User: The target is threonine dehydratase from Bacillales.

Target sequence: MEYSLLAYDSAYPCEVTIDEDNGRYMIRKADTSGEVFNEPMELIKWVKSNWSQEDFRDPEAFENFMQEIENYGK

Starting binder: GKLEELYNYLKKLGIEKYRLKIYVTQFTDESRPREENQYYVEFYLEQMEKVRKYFFSKGIPVDILFKNVYRPYNDKESGVIKVQVIKQ

In silico complex, binder last:
Amino acid sequence: MEYSLLAYDSAYPCEVTIDEDNGRYMIRKADTSGEVFNEPMELIKWVKSNWSQEDFRDPEAFENFMQEIENYGK
Amino acid sequence: GKLEELYNYLKKLGIEKYRLKIYVTQFTDESRPREENQYYVEFYLEQMEKVRKYFFSKGIPVDILFKNVYRPYNDKESGVIKVQVIKQ
């Protein structure tokens, strides 16, 4: 699954990759920096610590994204 | 190779006690289009993903933190890779 979320302060989206088959959980910020994790809970914890709906132009899309990724942690 | 030597060392010390964190800093020419820089970031990430999969298959988790640093003048150094061994 791939997610794209556009922050207020950038013309480029943040991107999130969830690839359970390969155990790859990746965050990419608008400046192309990011982090690769080994477990979905690590990615979820990162997002909760680093992003909020107020950072994004579509807060509802962010909340839907959060709902979806929290299901991978179950 | 060097990956097997590191793995054998960690196995000797106790696999479950360690994880790795790989820091990748790429230095890119700020005059380059964003799409080209993104392509090079993806290329380096793919190489580090191979390293992560190797250790993960051996029971050693690997986190990768990557950063792209733009600067005005090209030098001969394209990036820095650091590997940190972390006791859990």

Model: Every structure and outcome here is a computational prediction, not a laboratory measurement.

User: The starting binder is our reference. Its Lys53, in helix 2, only grazes target Asn22. If a candidate carries Lys53Leu, what happens to binding?

Model: Predicted binding increases. Leucine rests against Asn22, and binder Phe56 gains contact with target Gly23. A compact nonpolar side chain probably suits this turn better. This candidate becomes the reference.

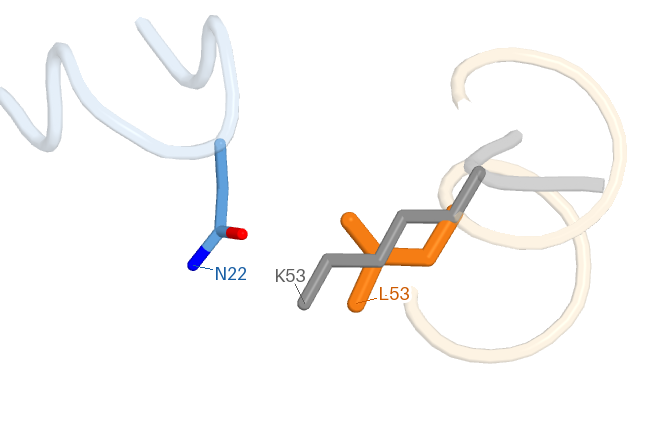
Lys53Leu beside target Asn22, with the old side chain gray, the new one orange and target residues blue. Only one of the repeated predictions is pictured each time, with dashes for its possible hydrogen bonds; some don't hold up in repeat predictions, and the text doesn't count them.

User: Nearby, binder Phe56 lies against target Asn22 and Gly23. What happens in the Phe56Glu candidate?

Model: Binding likely falls sharply, and no reliable complex is predicted. Glutamate presumably cannot replace the ring's broad nonpolar face.

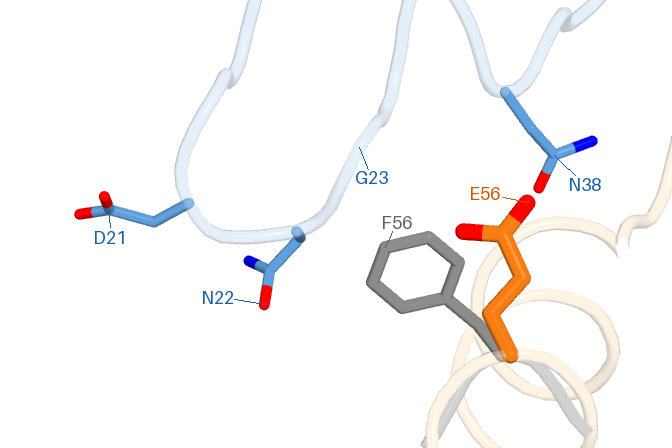
Phe56Glu overlaid on the reference pose, with target Asp21, Asn22, Gly23 and Asn38.

User: Ile64, in binder strand 2, touches target Val36 and shares a backbone hydrogen bond with it. In what direction, if any, would Ile64Leu move binding?

Model: Steeply downward in the prediction, with no dependable placement. Leucine is equally large but branches farther from the backbone, so shape and strand preference may matter.

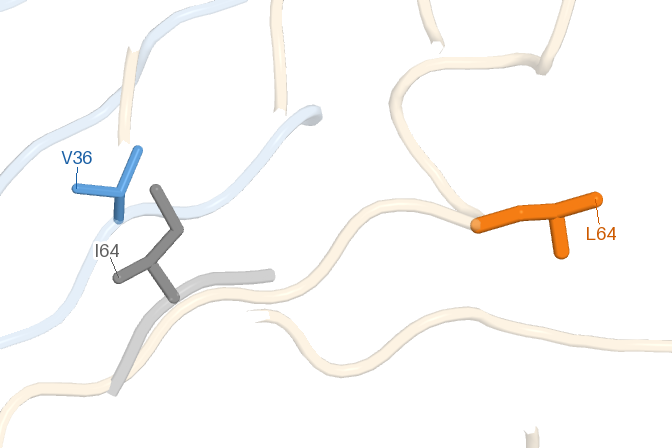
Ile64Leu overlaid on the reference pose, with target Val36.

User: What's the effect of Ile64His, at that same contact with target Val36?

Model: Strongly negative, as modelled, leaving the binding mode uncertain. A polar ring is probably a poor partner for valine.

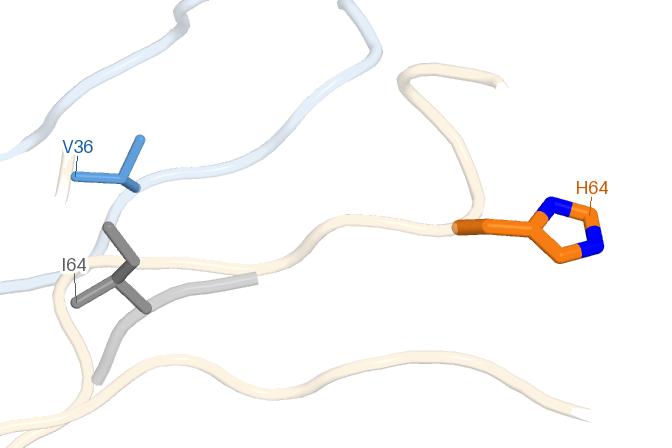
Ile64His overlaid on the reference pose, with target Val36.

User: Does Ile64Met, again opposite target Val36, make a better or a worse binder?

Model: A worse one, by prediction. Methionine keeps the backbone bond and Val36 contact, and binder Tyr70 now meets target Asp31. The contacts don't explain the loss, though a flexible side chain may brace the strand less well.

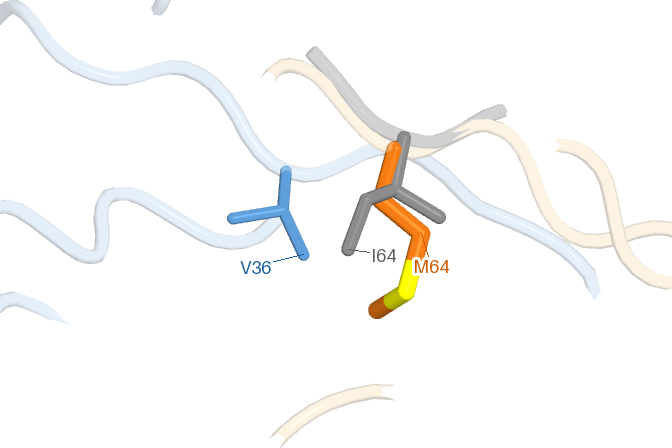
Ile64Met beside target Val36.

User: Glu49, in binder helix 2, leans on target Arg24 and forms a salt bridge with it. Is Glu49Asn tolerated without loss of affinity?

Model: No, predicted affinity drops. Asparagine only skims target Asn22, Arg24 and Val36. Binder Arg52 loses its hydrogen bond to Asn22 and its packing against Arg24, while binder Leu53 loses its Asn22 contact. The salt bridge may hold this stretch of helix in place.

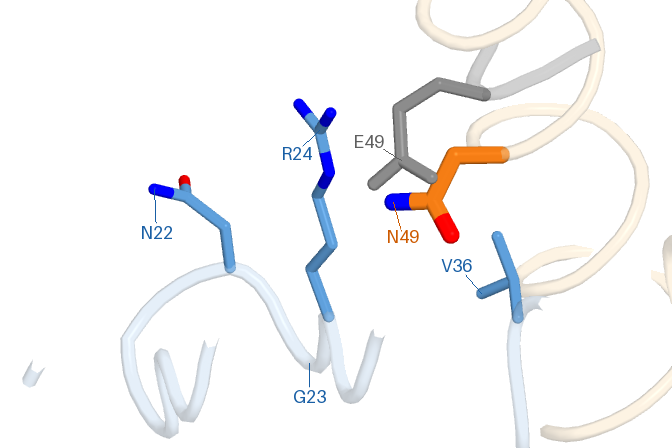
Glu49Asn with target Asn22, Gly23, Arg24 and Val36.

User: On the same helix, binder Glu42 makes a salt bridge with target Arg28. If the change is Glu42Tyr, what happens to binding?

Model: Computed binding decreases greatly, and no convincing complex emerges. Lost charge pairing, added bulk or both could be responsible.

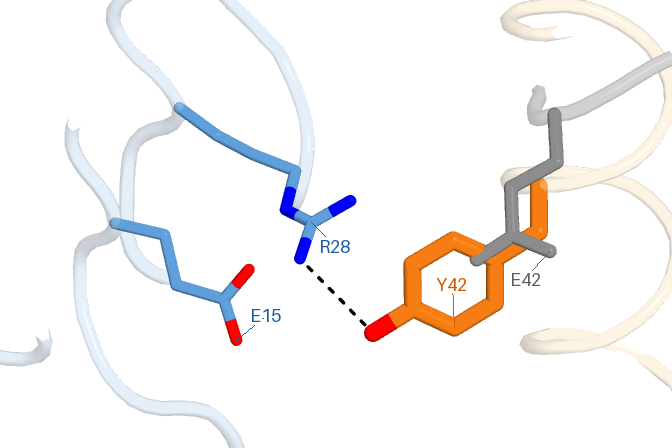
Glu42Tyr with target Glu15 and Arg28.

User: Back where binder Ile64 meets target Val36, what happens in the Ile64Tyr candidate?

Model: Binding likely goes far down, with no trustworthy arrangement of the chains. The large ring may crowd the paired strands.

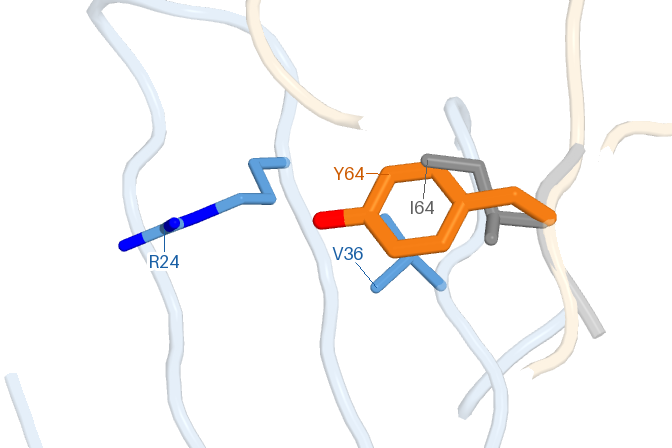
Ile64Tyr with target Arg24 and Val36.

User: Asp63, in binder strand 2, hydrogen-bonds to target Asn38. Which way, if at all, would Asp63Ser move binding?

Model: Upward, in the prediction. Serine only brushes target Val36 and Asn38. Binder Leu45 gains contact with target Arg28, while binder Arg52 loses its hydrogen bond to Asn38. The cause is unclear, but Asp63 lies near the target's own Glu42 in the starting complex, so removing its charge may ease repulsion. The reference now carries Lys53Leu and Asp63Ser.

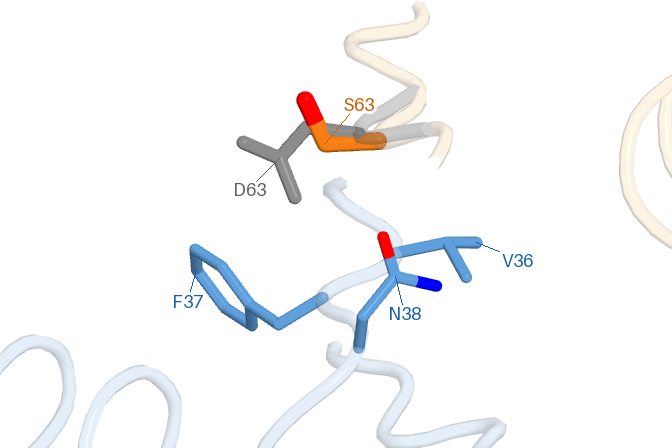
Asp63Ser with target Val36, Phe37 and Asn38.

User: Binder Phe56 still covers target Asn22 and Gly23. What's the effect of Phe56Ile?

Model: Strongly negative, with no reliable fit predicted. Being nonpolar seems insufficient here, perhaps because a flat ring lies better against the backbone that glycine leaves exposed.

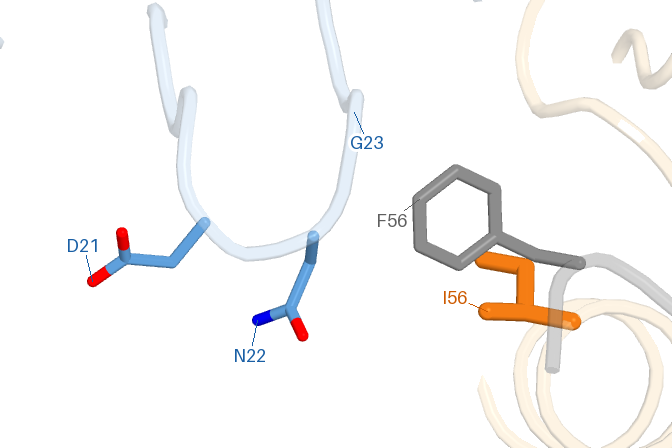
Phe56Ile overlaid on the reference pose, with target Asp21, Asn22 and Gly23.

User: Phe66, in binder strand 2, contacts target Arg28 and Thr32 through Glu35, pairing backbones with Gly34. Does Phe66Gln make a better or a worse binder?

Model: A much worse one, as computed, without a clear docking position. Glutamine could offer the same backbone bond, which suggests the ring's packing matters.

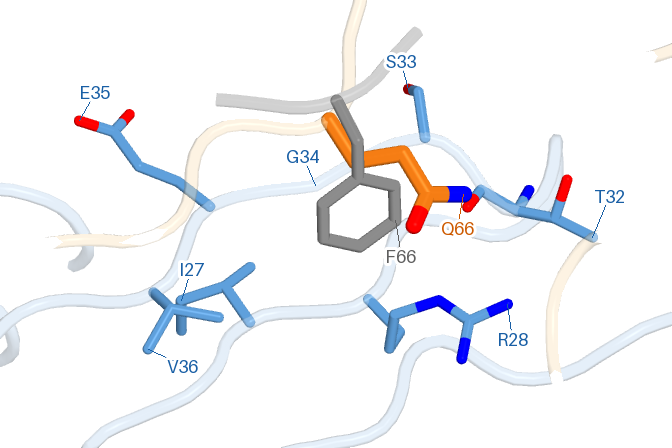
Phe66Gln overlaid on the reference pose, with target Ile27, Arg28 and Thr32 through Val36.

User: In the current reference, is Phe56Glu, replacing the ring over target Asn22 and Gly23, tolerated?

Model: No, expected affinity again falls steeply, and the complex is uncertain. Serine at binder position 63 apparently cannot compensate for the missing ring.

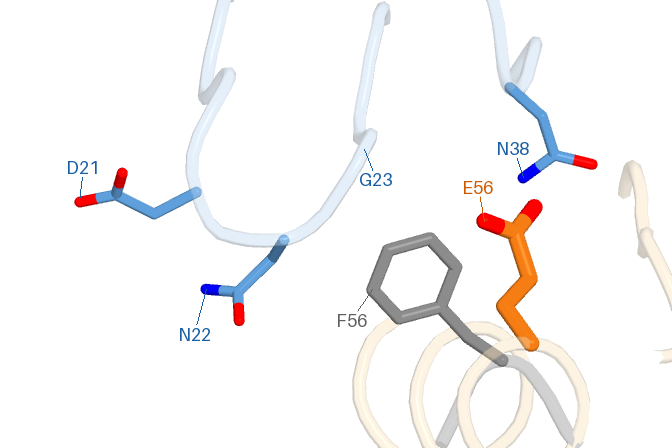
Phe56Glu overlaid on the reference pose, with target Asp21, Asn22, Gly23 and Asn38.

User: Suppose Phe66Asn replaces the ring lying against target Arg28 and Thr32 through Glu35. What happens to binding?

Model: Predicted binding decreases sharply, with no credible placement. Like glutamine, asparagine probably offers too little nonpolar surface.

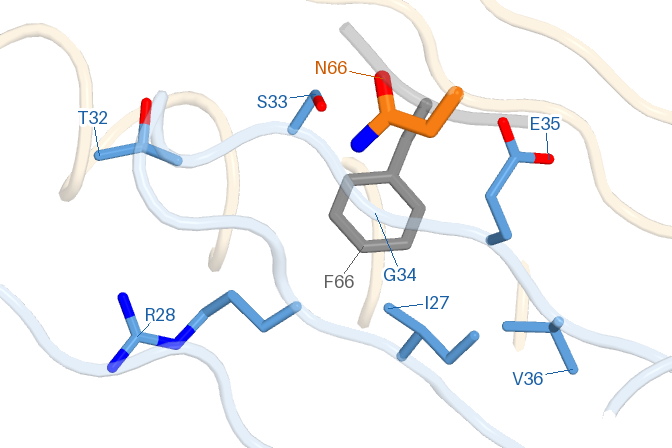
Phe66Asn with target Ile27, Arg28 and Thr32 through Val36.

User: Arg34, in binder helix 2, touches target Tyr12 and hydrogen-bonds to the backbone of target Ala30. What happens in the Arg34Asp candidate?

Model: Binding likely stays about level. Aspartate scarcely reaches Tyr12, and binder Phe66 loses packing against target Arg28, Ser33 and Gly34. Arg34 seems dispensable, though the contacts don't explain why these losses cost so little. The reference keeps arginine.

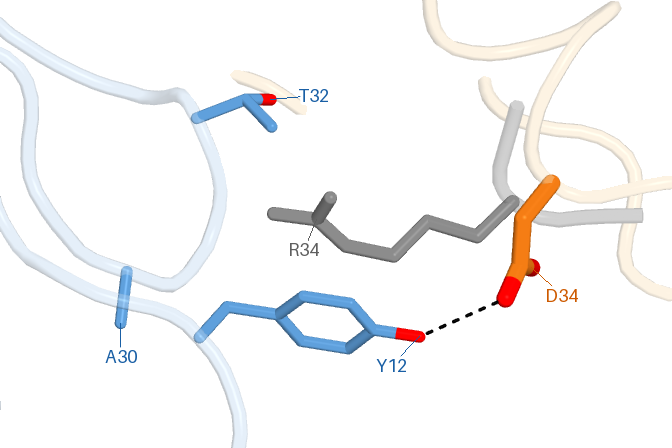
Arg34Asp with target Tyr12, Ala30 and Thr32.

User: Binder Ile64 remains paired with target Val36. In what direction, if any, would Ile64Asn move binding?

Model: Far downward, with no dependable complex predicted. Asparagine is polar and less inclined to form strands, and either trait could hurt.

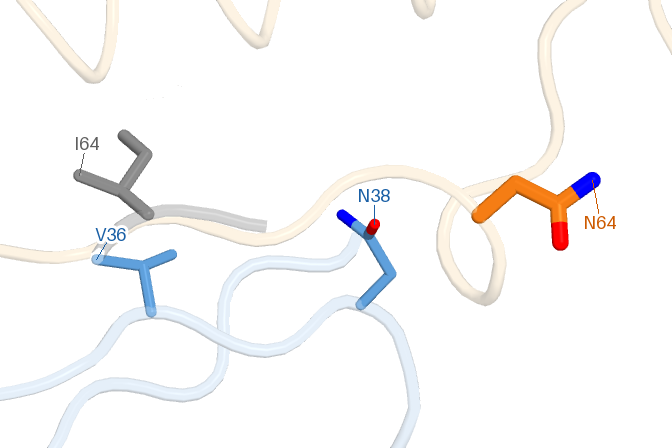
Ile64Asn overlaid on the reference pose, with target Val36 and Asn38.

User: Arg52, in binder helix 2, hydrogen-bonds to the target backbone at Asn22 and Gly23 and rests against target Arg24 despite their like charges. What's the effect of Arg52His?

Model: Strongly negative, as modelled, leaving the binder's position unresolved. Histidine probably lacks the reach to make those bonds.

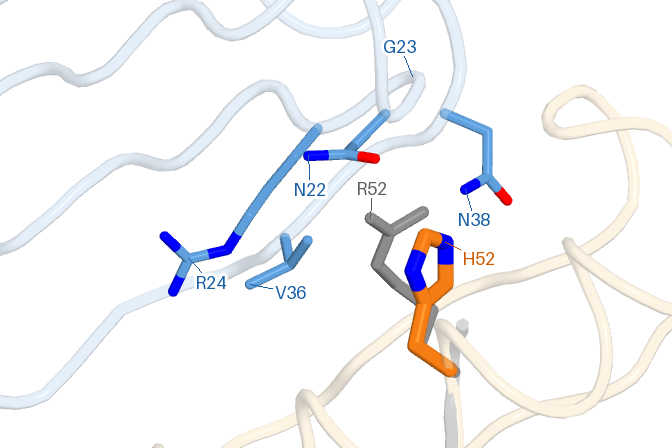
Arg52His overlaid on the reference pose, with target Asn22, Gly23, Arg24, Val36 and Asn38.

User: Does Ile64Met, at the contact with target Val36, make the current reference better or worse?

Model: Much worse, by prediction, and this time no reliable complex appears. Isoleucine's shape again seems important, though the size of the penalty may depend on the surrounding sequence.

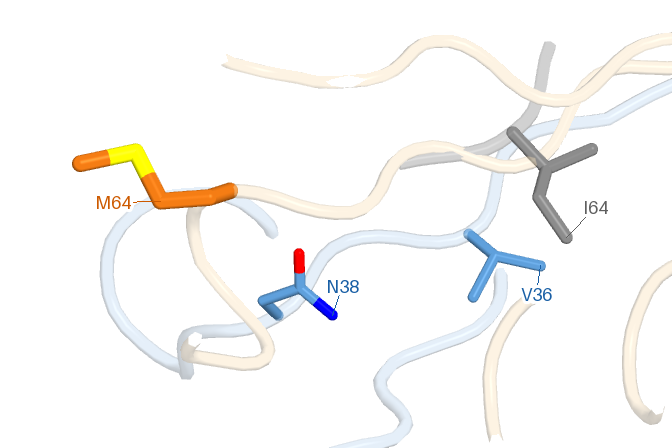
Ile64Met overlaid on the reference pose, with target Val36 and Asn38.

User: Binder Glu42 still forms its salt bridge with target Arg28. Is Glu42Asp tolerated without loss of affinity?

Model: Yes, and predicted affinity even improves. The salt bridge persists. Binder Arg34 and Gln38 gain contact with target Thr32, and binder Phe66 with target Met26, while binder Leu45 and Phe66 lose their packing against Arg28. The shorter acid may let the helix settle closer to Thr32. This candidate becomes the reference.

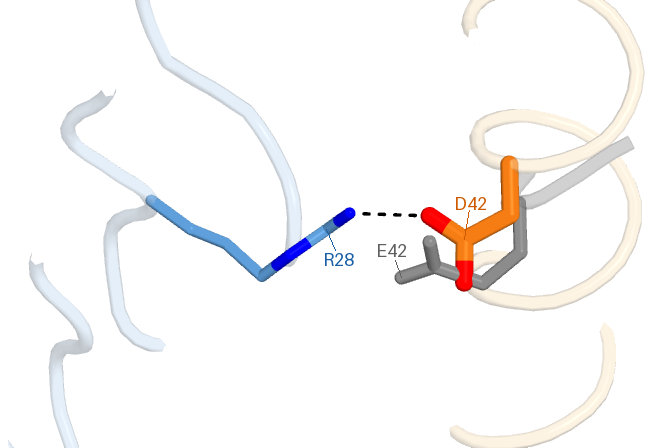
Glu42Asp beside target Arg28.

User: Which candidate ranks highest overall?

Model: The one combining Glu42Asp, Lys53Leu and Asp63Ser. It is predicted to bind far better than the start, with a confidently modelled interface.

Its sequence: GKLEELYNYLKKLGIEKYRLKIYVTQFTDESRPREENQYYVDFYLEQMEKVRLYFFSKGIPVSILFKNVYRPYNDKESGVIKVQVIKQ

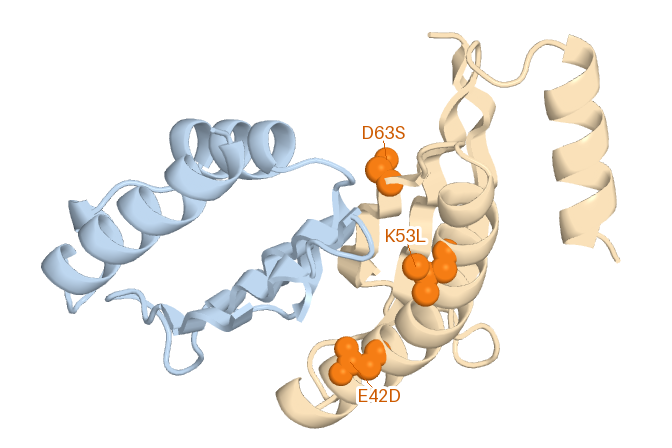
The whole final complex, with the target pale blue, the binder pale orange and side chains that differ from the start as orange spheres.

User: What does this target want from a binder?

Model: The predictions favor a binder strand that pairs with the target backbone at Gly34 and Val36, carrying isoleucine at 64 and phenylalanine at 66. Every replacement tried at 64 fares worse, even nonpolar leucine and methionine, as do both amides at 66. At 63, small neutral serine is preferred to aspartate.

On the binder helix, they favor acids at 42 and 49 facing target Arg28 and Arg24 respectively, with the shorter aspartate at 42. The target's Asn22–Gly23 turn is best served by binder Arg52 bonding to its backbone, with nonpolar Leu53 and aromatic Phe56 packed alongside. Binder position 34 appears more forgiving. The predictions argue against removing either acid, swapping Arg52 for histidine, or trading the Phe56 ring for an acidic or branched aliphatic side chain.